Minibinder edits against a Streptomyces acyl carrier protein

The target is an acyl carrier protein from Streptomyces: MATTASHLIEILSHKFDLGDHITPTTPFTDLDLDSLVLVELAVILSRTYGVPVDESELAEAGTVDEVVALLATKRTAAA

The starting design is a 68-residue minibinder: PSRRERGRRGRRLIRAMLAQAFARGDSPARIRAILRLAREFFNLLDDPEATDAQFEAFLERLRRELAQ

A model of the two together, with the target as the first chain:
């Protein structure tokens, strides 16, 4: 059963090698994400979900759960 | 060179540019310009039409900026 949260965790764990124990509530500050990782993530998410995402929005969201909520809001507004 | 190798080279140079900018106390405008270069690089990295010449030109641009 794949969810948006599971997909984001897969990206963080696999592509960015940030560990196997990331949860939807793990703060990004605990993951040592620098601005460059967040820029790359923003590019990935913009393409994958078809909505504009930038680095500052990801930093402000701060967790996978909040990014999922952000993406859901943007997709609903686009519909 | 592979897509992963190109990614490693570009990320290394961009991280070096950010580290240099932070060490120098460069303006927020300079930091944002470096992050814009990063976004251009990641778009190039994902472009299936991107040529080796385009990647080498981008990497050379990054190296020249880092040397300043």
């Amino acid at each position: 059963m794949a969810t948006t949260a599971s997909h984001l965790i897969e990206i963080l764990s696999h592509k960015f090698d940030l560990g196997d124990h990331i949860t939807p509530t793990t703060p990004f500050t605990d993951l040592d994400l620098d601005s460059l990782v967040l820029v790359e993530l923003a590019v990935i998410l913009s393409r994958t979900y078809g909505v504009p995402v930038d680095e500052s929005e990801l930093a402000e969201a701060g967790t996978v759960d909040e990014v999922v909520a952000l993406l859901a809001t943007k997709r609903t507004a686009a519909a | 060179p592979s897509r992963r190798e190109r990614g490693r080279r570009g990320r290394r140079l961009i991280r070096a540019m950010l580290a240099q900018a932070f060490a120098r106390g460069d303006s927020p405008a300079r930091i944002r310009a470096i992050l814009r270069l990063a976004r251009e690089f990641f778009n190039l990295l994902d472009d299936p039409e991107a040529t080796d010449a385009q990647f080498e030109a981008f990497l050379e641009r990054l190296r020249r900026e880092l040397a300043q």

All structures and effects described here come from computational prediction rather than measurement, and real binding may differ.

The first mutant, F42Y, is predicted to bind worse than the starting design. The binder's F42, on helix 2, lies against target L36, V39, E40 and V43. Tyrosine keeps these contacts and adds a hydrogen bond to the backbone of L36, so its contacts alone do not explain the drop. Burying a hydroxyl among mostly nonpolar side chains may cost more than the bond returns.

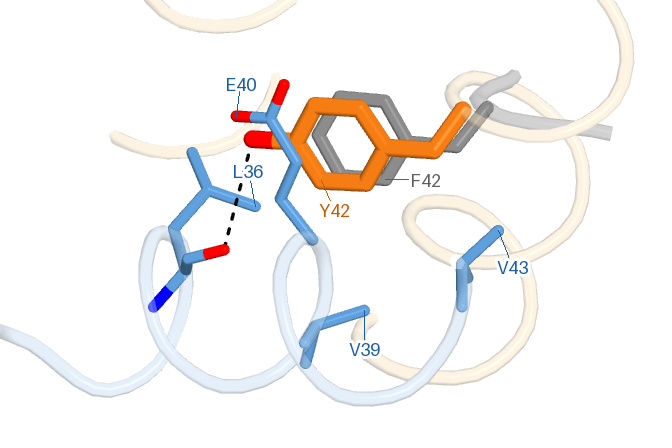
F42Y beside target L36, V39, E40 and V43, with the old side chain in gray, the new one in orange and target residues in blue. Only one of the repeated predictions is pictured each time, with dashes for its possible hydrogen bonds; the text goes by what most predictions agree on, which may be fewer bonds.

With R39Y, D46Y and L66R together, computed binding goes down sharply. On helix 2 of the starting design, R39 rests against target V43 and hydrogen bonds to the backbone of V53, while D46 forms a salt bridge with target R47. The binder's L66, on helix 3, is away from the interface. The mutant cannot be placed reliably on the target, so the loss cannot be traced to one edit.

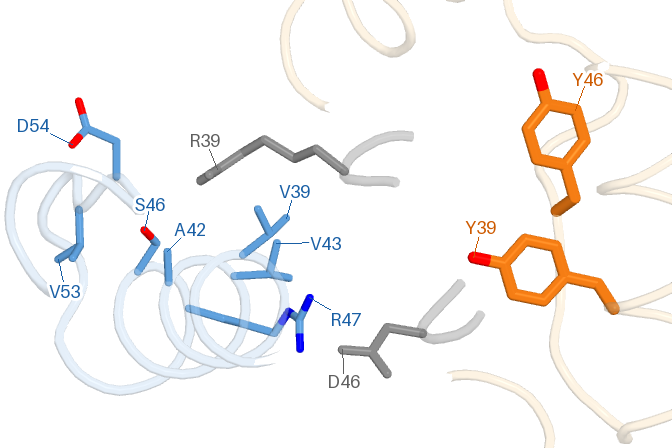
R39Y and D46Y overlaid on the earlier design's pose, near target V39, V43, R47 and V53.

D46F is expected to enhance affinity greatly, and this mutant becomes the best design so far. Aspartate reaches only target R47. Phenylalanine gives up that salt bridge but spreads across target E40, V43, I44 and R47, and its backbone hydrogen bonds to R47. Covering the nonpolar V43 and I44, along with the carbon stems of their charged neighbors, is probably worth more than an ion pair that competes with water.

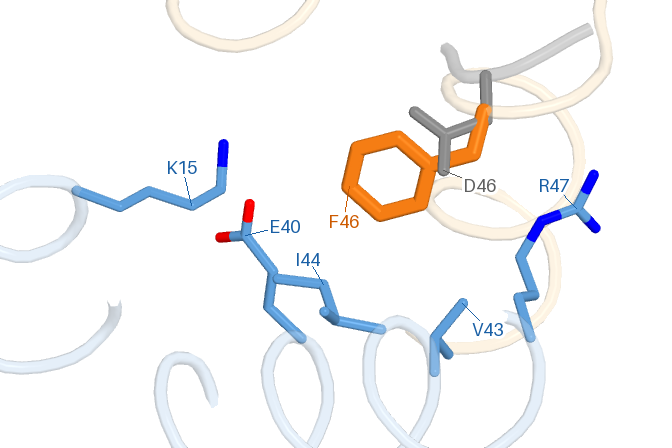
D46F with target K15, E40, V43, I44 and R47.

Combining L35R, F46Y and L66R leaves predicted affinity about the same, and the edits are not carried forward. The binder's L35, on helix 2, sits against target S35 and V39, whereas arginine only grazes V39 and E55. Y46 gains hydrogen bonds to target K15 and E40, and R66 has no lasting contact with the target. A loss at position 35 and a gain at position 46 may be cancelling out.

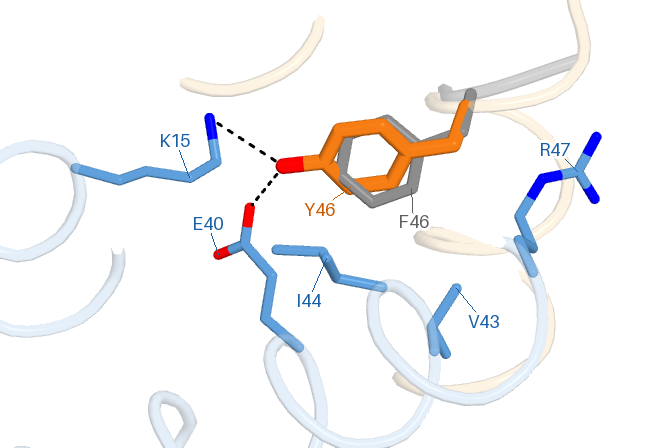
F46Y with target K15, E40, V43, I44 and R47.

The mutant carrying R15L, R39W and F42Y is predicted to bind much worse than the best design so far. On binder helix 1, leucine at position 15 still meets target L36 but cannot keep the arginine's salt bridge with D34. W39 lies against target A42, V43 and V53, making firmer contact than R39 does in the best design so far, and Y42 hydrogen bonds to target E40. The lost salt bridge and the tyrosine, already unfavorable alone, are plausible causes, though the edits cannot be separated.

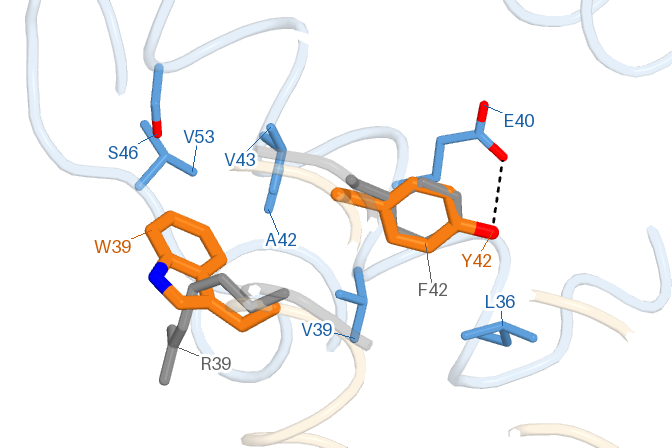
F42Y and R39W with target L36, V39, E40, A42, V43 and V53.

F42L on its own is expected to reduce affinity greatly. Leucine still touches target V39, E40 and V43, but it no longer reaches L36. Since both side chains are hydrophobic, the result suggests that this site needs the reach and flat face of the phenyl ring as well as its nonpolar character.

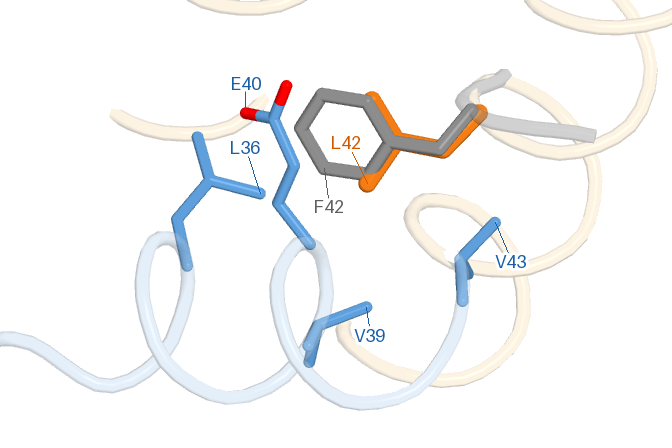
F42L with target L36, V39, E40 and V43.

Predicted affinity is far lower with R15K, A38V and F42M. The model finds no dependable arrangement for the complex, so only the old contacts can be read. The binder's R15 pairs with target D34, and its A38, on helix 2, just brushes target L36 and V39. Lysine keeps the charge but changes the geometry, valine adds bulk beside the interface, and methionine removes the ring at position 42. Any of these could contribute.

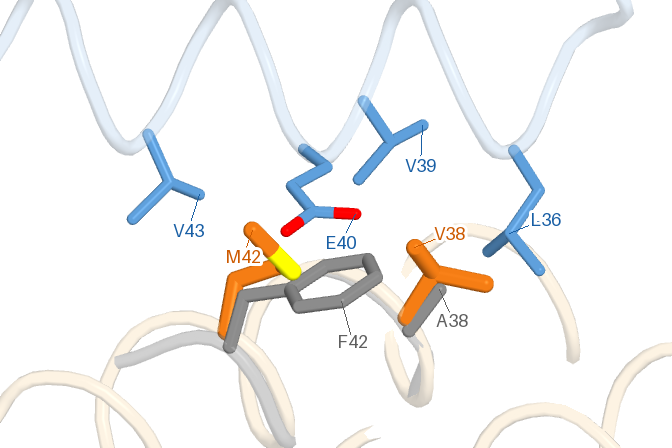
F42M and A38V overlaid on the earlier design's pose, near target L36, V39, E40 and V43.

L35R alone is predicted to diminish binding. Leucine's close contact with target S35 and V39 gives way to glancing contact with those residues and E55, and no salt bridge forms. A new hydrogen bond from the binder's N43 to target R47 does not make up the difference. A compact nonpolar side chain seems to suit V39 better than a long charged one, which also suggests that F46Y or L66R offset this edit in the earlier combination.

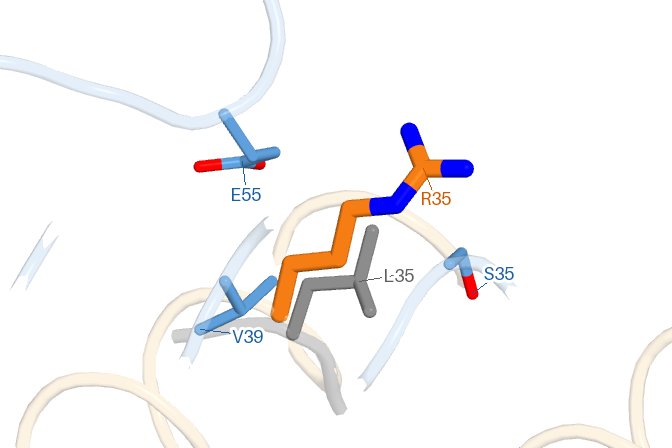
L35R with target S35, V39 and E55.

Computed binding goes down with A38G, F46D and E65A. Returning binder position 46 to aspartate removes the ring's contacts with target E40, V43 and I44, leaving only R47. Glycine at position 38 skims target L36 and V39 as alanine does, and position 65, on helix 3, stays clear of the target. The binder's R39 regains its hold on target V43 and the V53 backbone. Losing the ring is the likeliest cause, although glycine may also loosen helix 2.

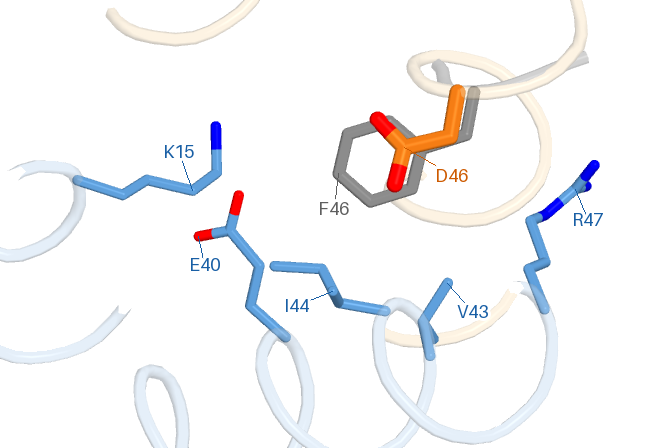
F46D with target K15, E40, V43, I44 and R47.

The F42V mutant is predicted to bind far worse, and its position on the target becomes uncertain. Valine is short and branched next to the backbone, so it probably cannot span the surface from target L36 to V43 that phenylalanine covers. It is also a poorer helix former. As this is a single edit, it again points to a central role for the binder's F42.

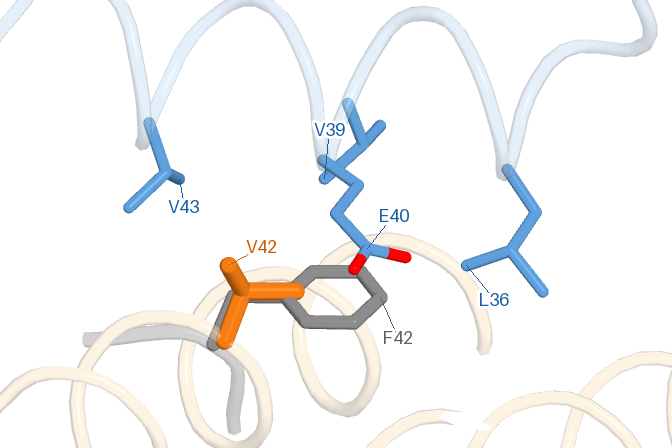
F42V with target L36, V39, E40 and V43.

Together, N43M, F46Y and E65A are predicted to boost binding, making this mutant the best design so far. On binder helix 2, N43 has only slight contact with target V43 and R47, while methionine settles against V43. Y46 lies along target K15, E40 and I44, keeps the backbone hydrogen bond to R47, and adds hydrogen bonds to K15 and E40. The binder's R39 again engages target V43 and the V53 backbone, and A65 stays out of the interface.

A hydroxyl plausibly suits position 46 because it finds charged partners at the edge of the nonpolar patch, but no single edit can be credited with the gain. Since Y46 and R66 have both been tolerated in other mutants, R39Y becomes the main suspect for the large drop in the second mutant.

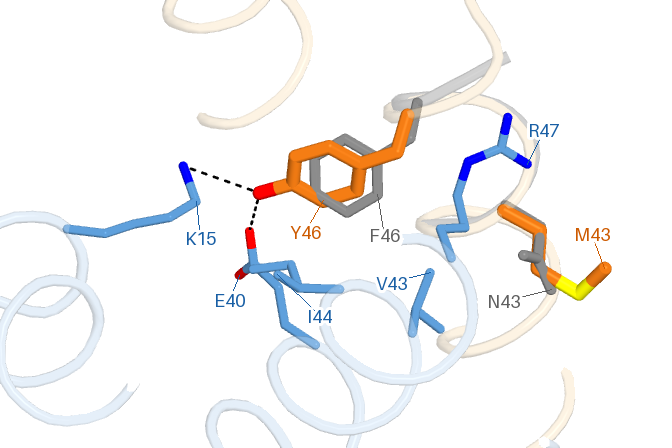
F46Y and N43M with target K15, E40, V43, I44 and R47.

For I14M, R15E and Y46V, predicted affinity is much lower than for the best design so far. Binder positions 14 and 15, on helix 1, both stay in contact with target L36. However, E15 loses the salt bridge and puts a negative charge near target D34. V46 reaches only target V43 and R47, giving up I44 and the hydrogen bonds to K15 and E40. Both the charge reversal and the smaller side chain probably contribute.

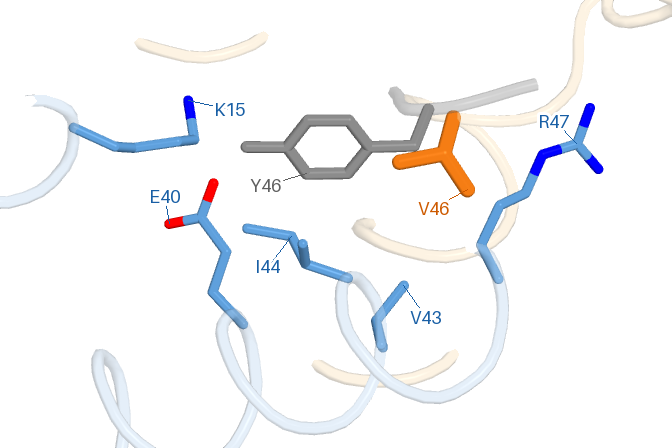
Y46V with target K15, E40, V43, I44 and R47.

L35S, F42M and Y46E are expected to reduce affinity severely, and no reliable complex emerges. The edits remove the leucine that meets target S35 and V39, the ring that covers L36 through V43, and the tyrosine that bonds to K15 and E40. Much of the nonpolar face of binder helix 2 changes at once, which may leave too little to hold it in place.

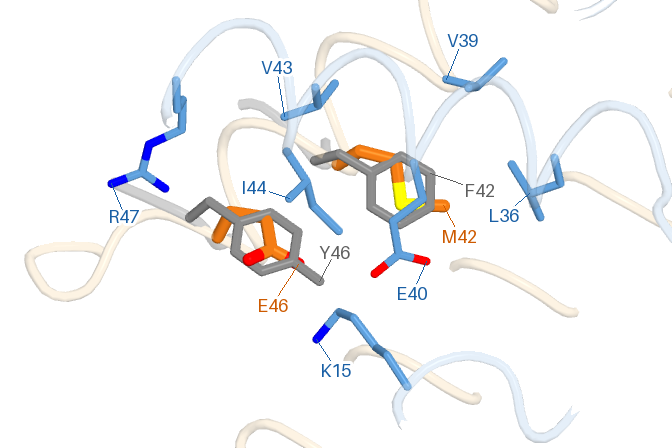
Y46E and F42M with target K15, L36, V39, E40, V43, I44 and R47.

With Y46W, computed binding goes down. Tryptophan lies against target K15, V43 and I44, and keeps a hydrogen bond to E40 as well as the backbone bond to R47. It loses the hydrogen bond to K15, probably because the indole nitrogen can only donate, whereas tyrosine's hydroxyl can also accept from lysine. A larger ring does not appear to compensate, even with the binder's R11 now touching target L36.

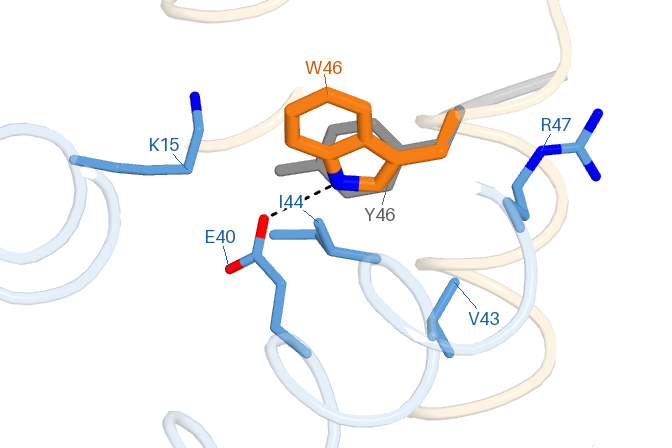
Y46W with target K15, E40, V43, I44 and R47.

The combination of R11M, R39F and Y46P is predicted to bind much worse. The model cannot settle on a placement, so the new contacts are unknown. The binder's R11, on helix 1, sits near the like-charged target K15 but forms a salt bridge with E40, which methionine cannot do. F39 has no side-chain donor for the backbone of target V53. Proline removes the aromatic ring at position 46 and may also distort the end of helix 2.

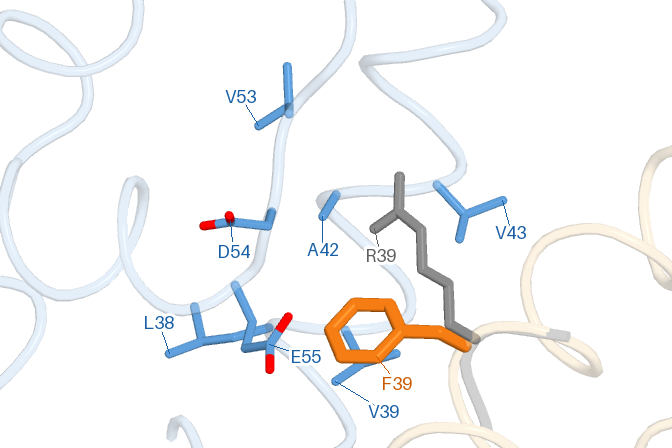
R39F overlaid on the earlier design's pose, near target V39, A42, V43 and V53.

Computed binding falls a long way with F22R, M43N and Y46D. The latter two edits restore the starting residues: N43 only grazes target V43, and D46 recovers its salt bridge with target R47 while losing K15, E40 and I44. R22, on binder helix 1, brushes target S35, and the binder's R39 gains a hydrogen bond to target S46. These polar contacts seem a poor exchange for the lost packing, and replacing F22 might also disturb the binder's own fold.

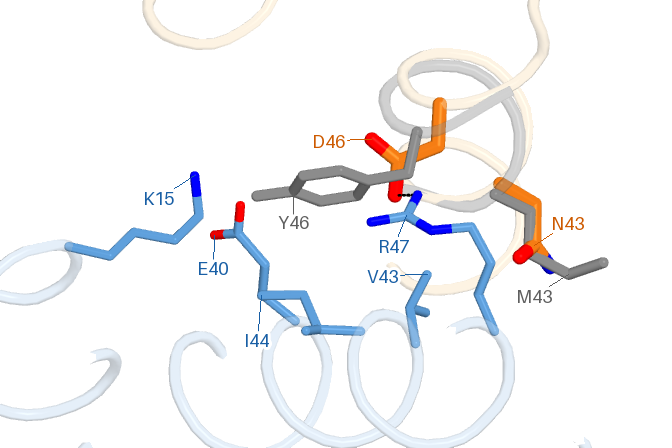
Y46D and M43N with target K15, E40, V43, I44 and R47.

Predicted affinity is lower with Y46W, D47Q and P48Y. As in the single mutant, W46 keeps a hydrogen bond to target E40 but loses the one to K15. Binder positions 47 and 48, in the loop after helix 2, have only marginal contact with target R47 before and after the edits. The tryptophan may be enough to explain the result, and the loop edits show no sign of rescuing it.

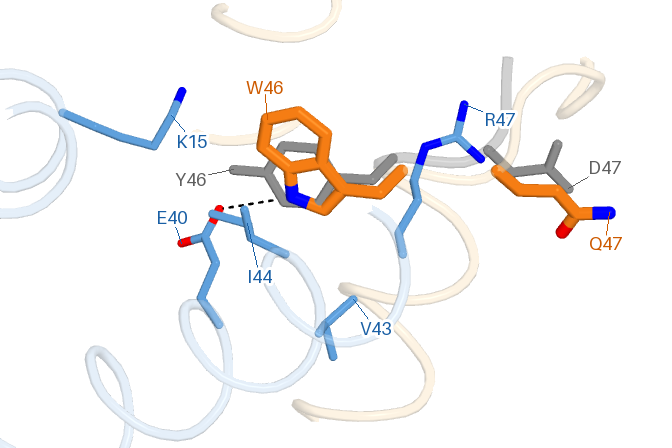
Y46W and D47Q with target K15, E40, V43, I44 and R47.

The best design overall carries N43M, D46Y and E65A relative to the start. It is predicted to bind far better than the starting design, and its interface is modelled with confidence. Its sequence is: PSRRERGRRGRRLIRAMLAQAFARGDSPARIRAILRLAREFFMLLYDPEATDAQFEAFLERLRRALAQ

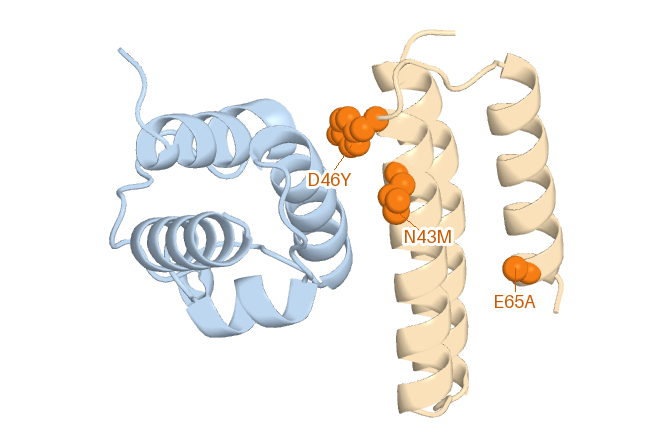
The whole final complex, with the target in pale blue, the binder in pale orange and the side chains that differ from the start as orange spheres.

The predictions favor a binder whose helix 2 covers the target's nonpolar stretch of L36, V39, V43 and I44. Binder position 42 is best as phenylalanine, since leucine and valine fare much worse and tyrosine also loses ground. Position 46 favors an aromatic ring, with the best design using tyrosine to bond to target K15 and E40. Leucine suits position 35, and methionine at position 43 adds contact with target V43, although its benefit is not isolated.

Around this core, the best design keeps binder I14 against target L36, R11 paired with E40, R15 paired with D34, and R39 bonded to the V53 backbone. Every mutant replacing one of these arginines is predicted to bind much worse, though always alongside other edits. The predictions argue against shrinking or hydroxylating the side chain at position 42, putting arginine at position 35, and using tryptophan or a small or acidic residue at position 46.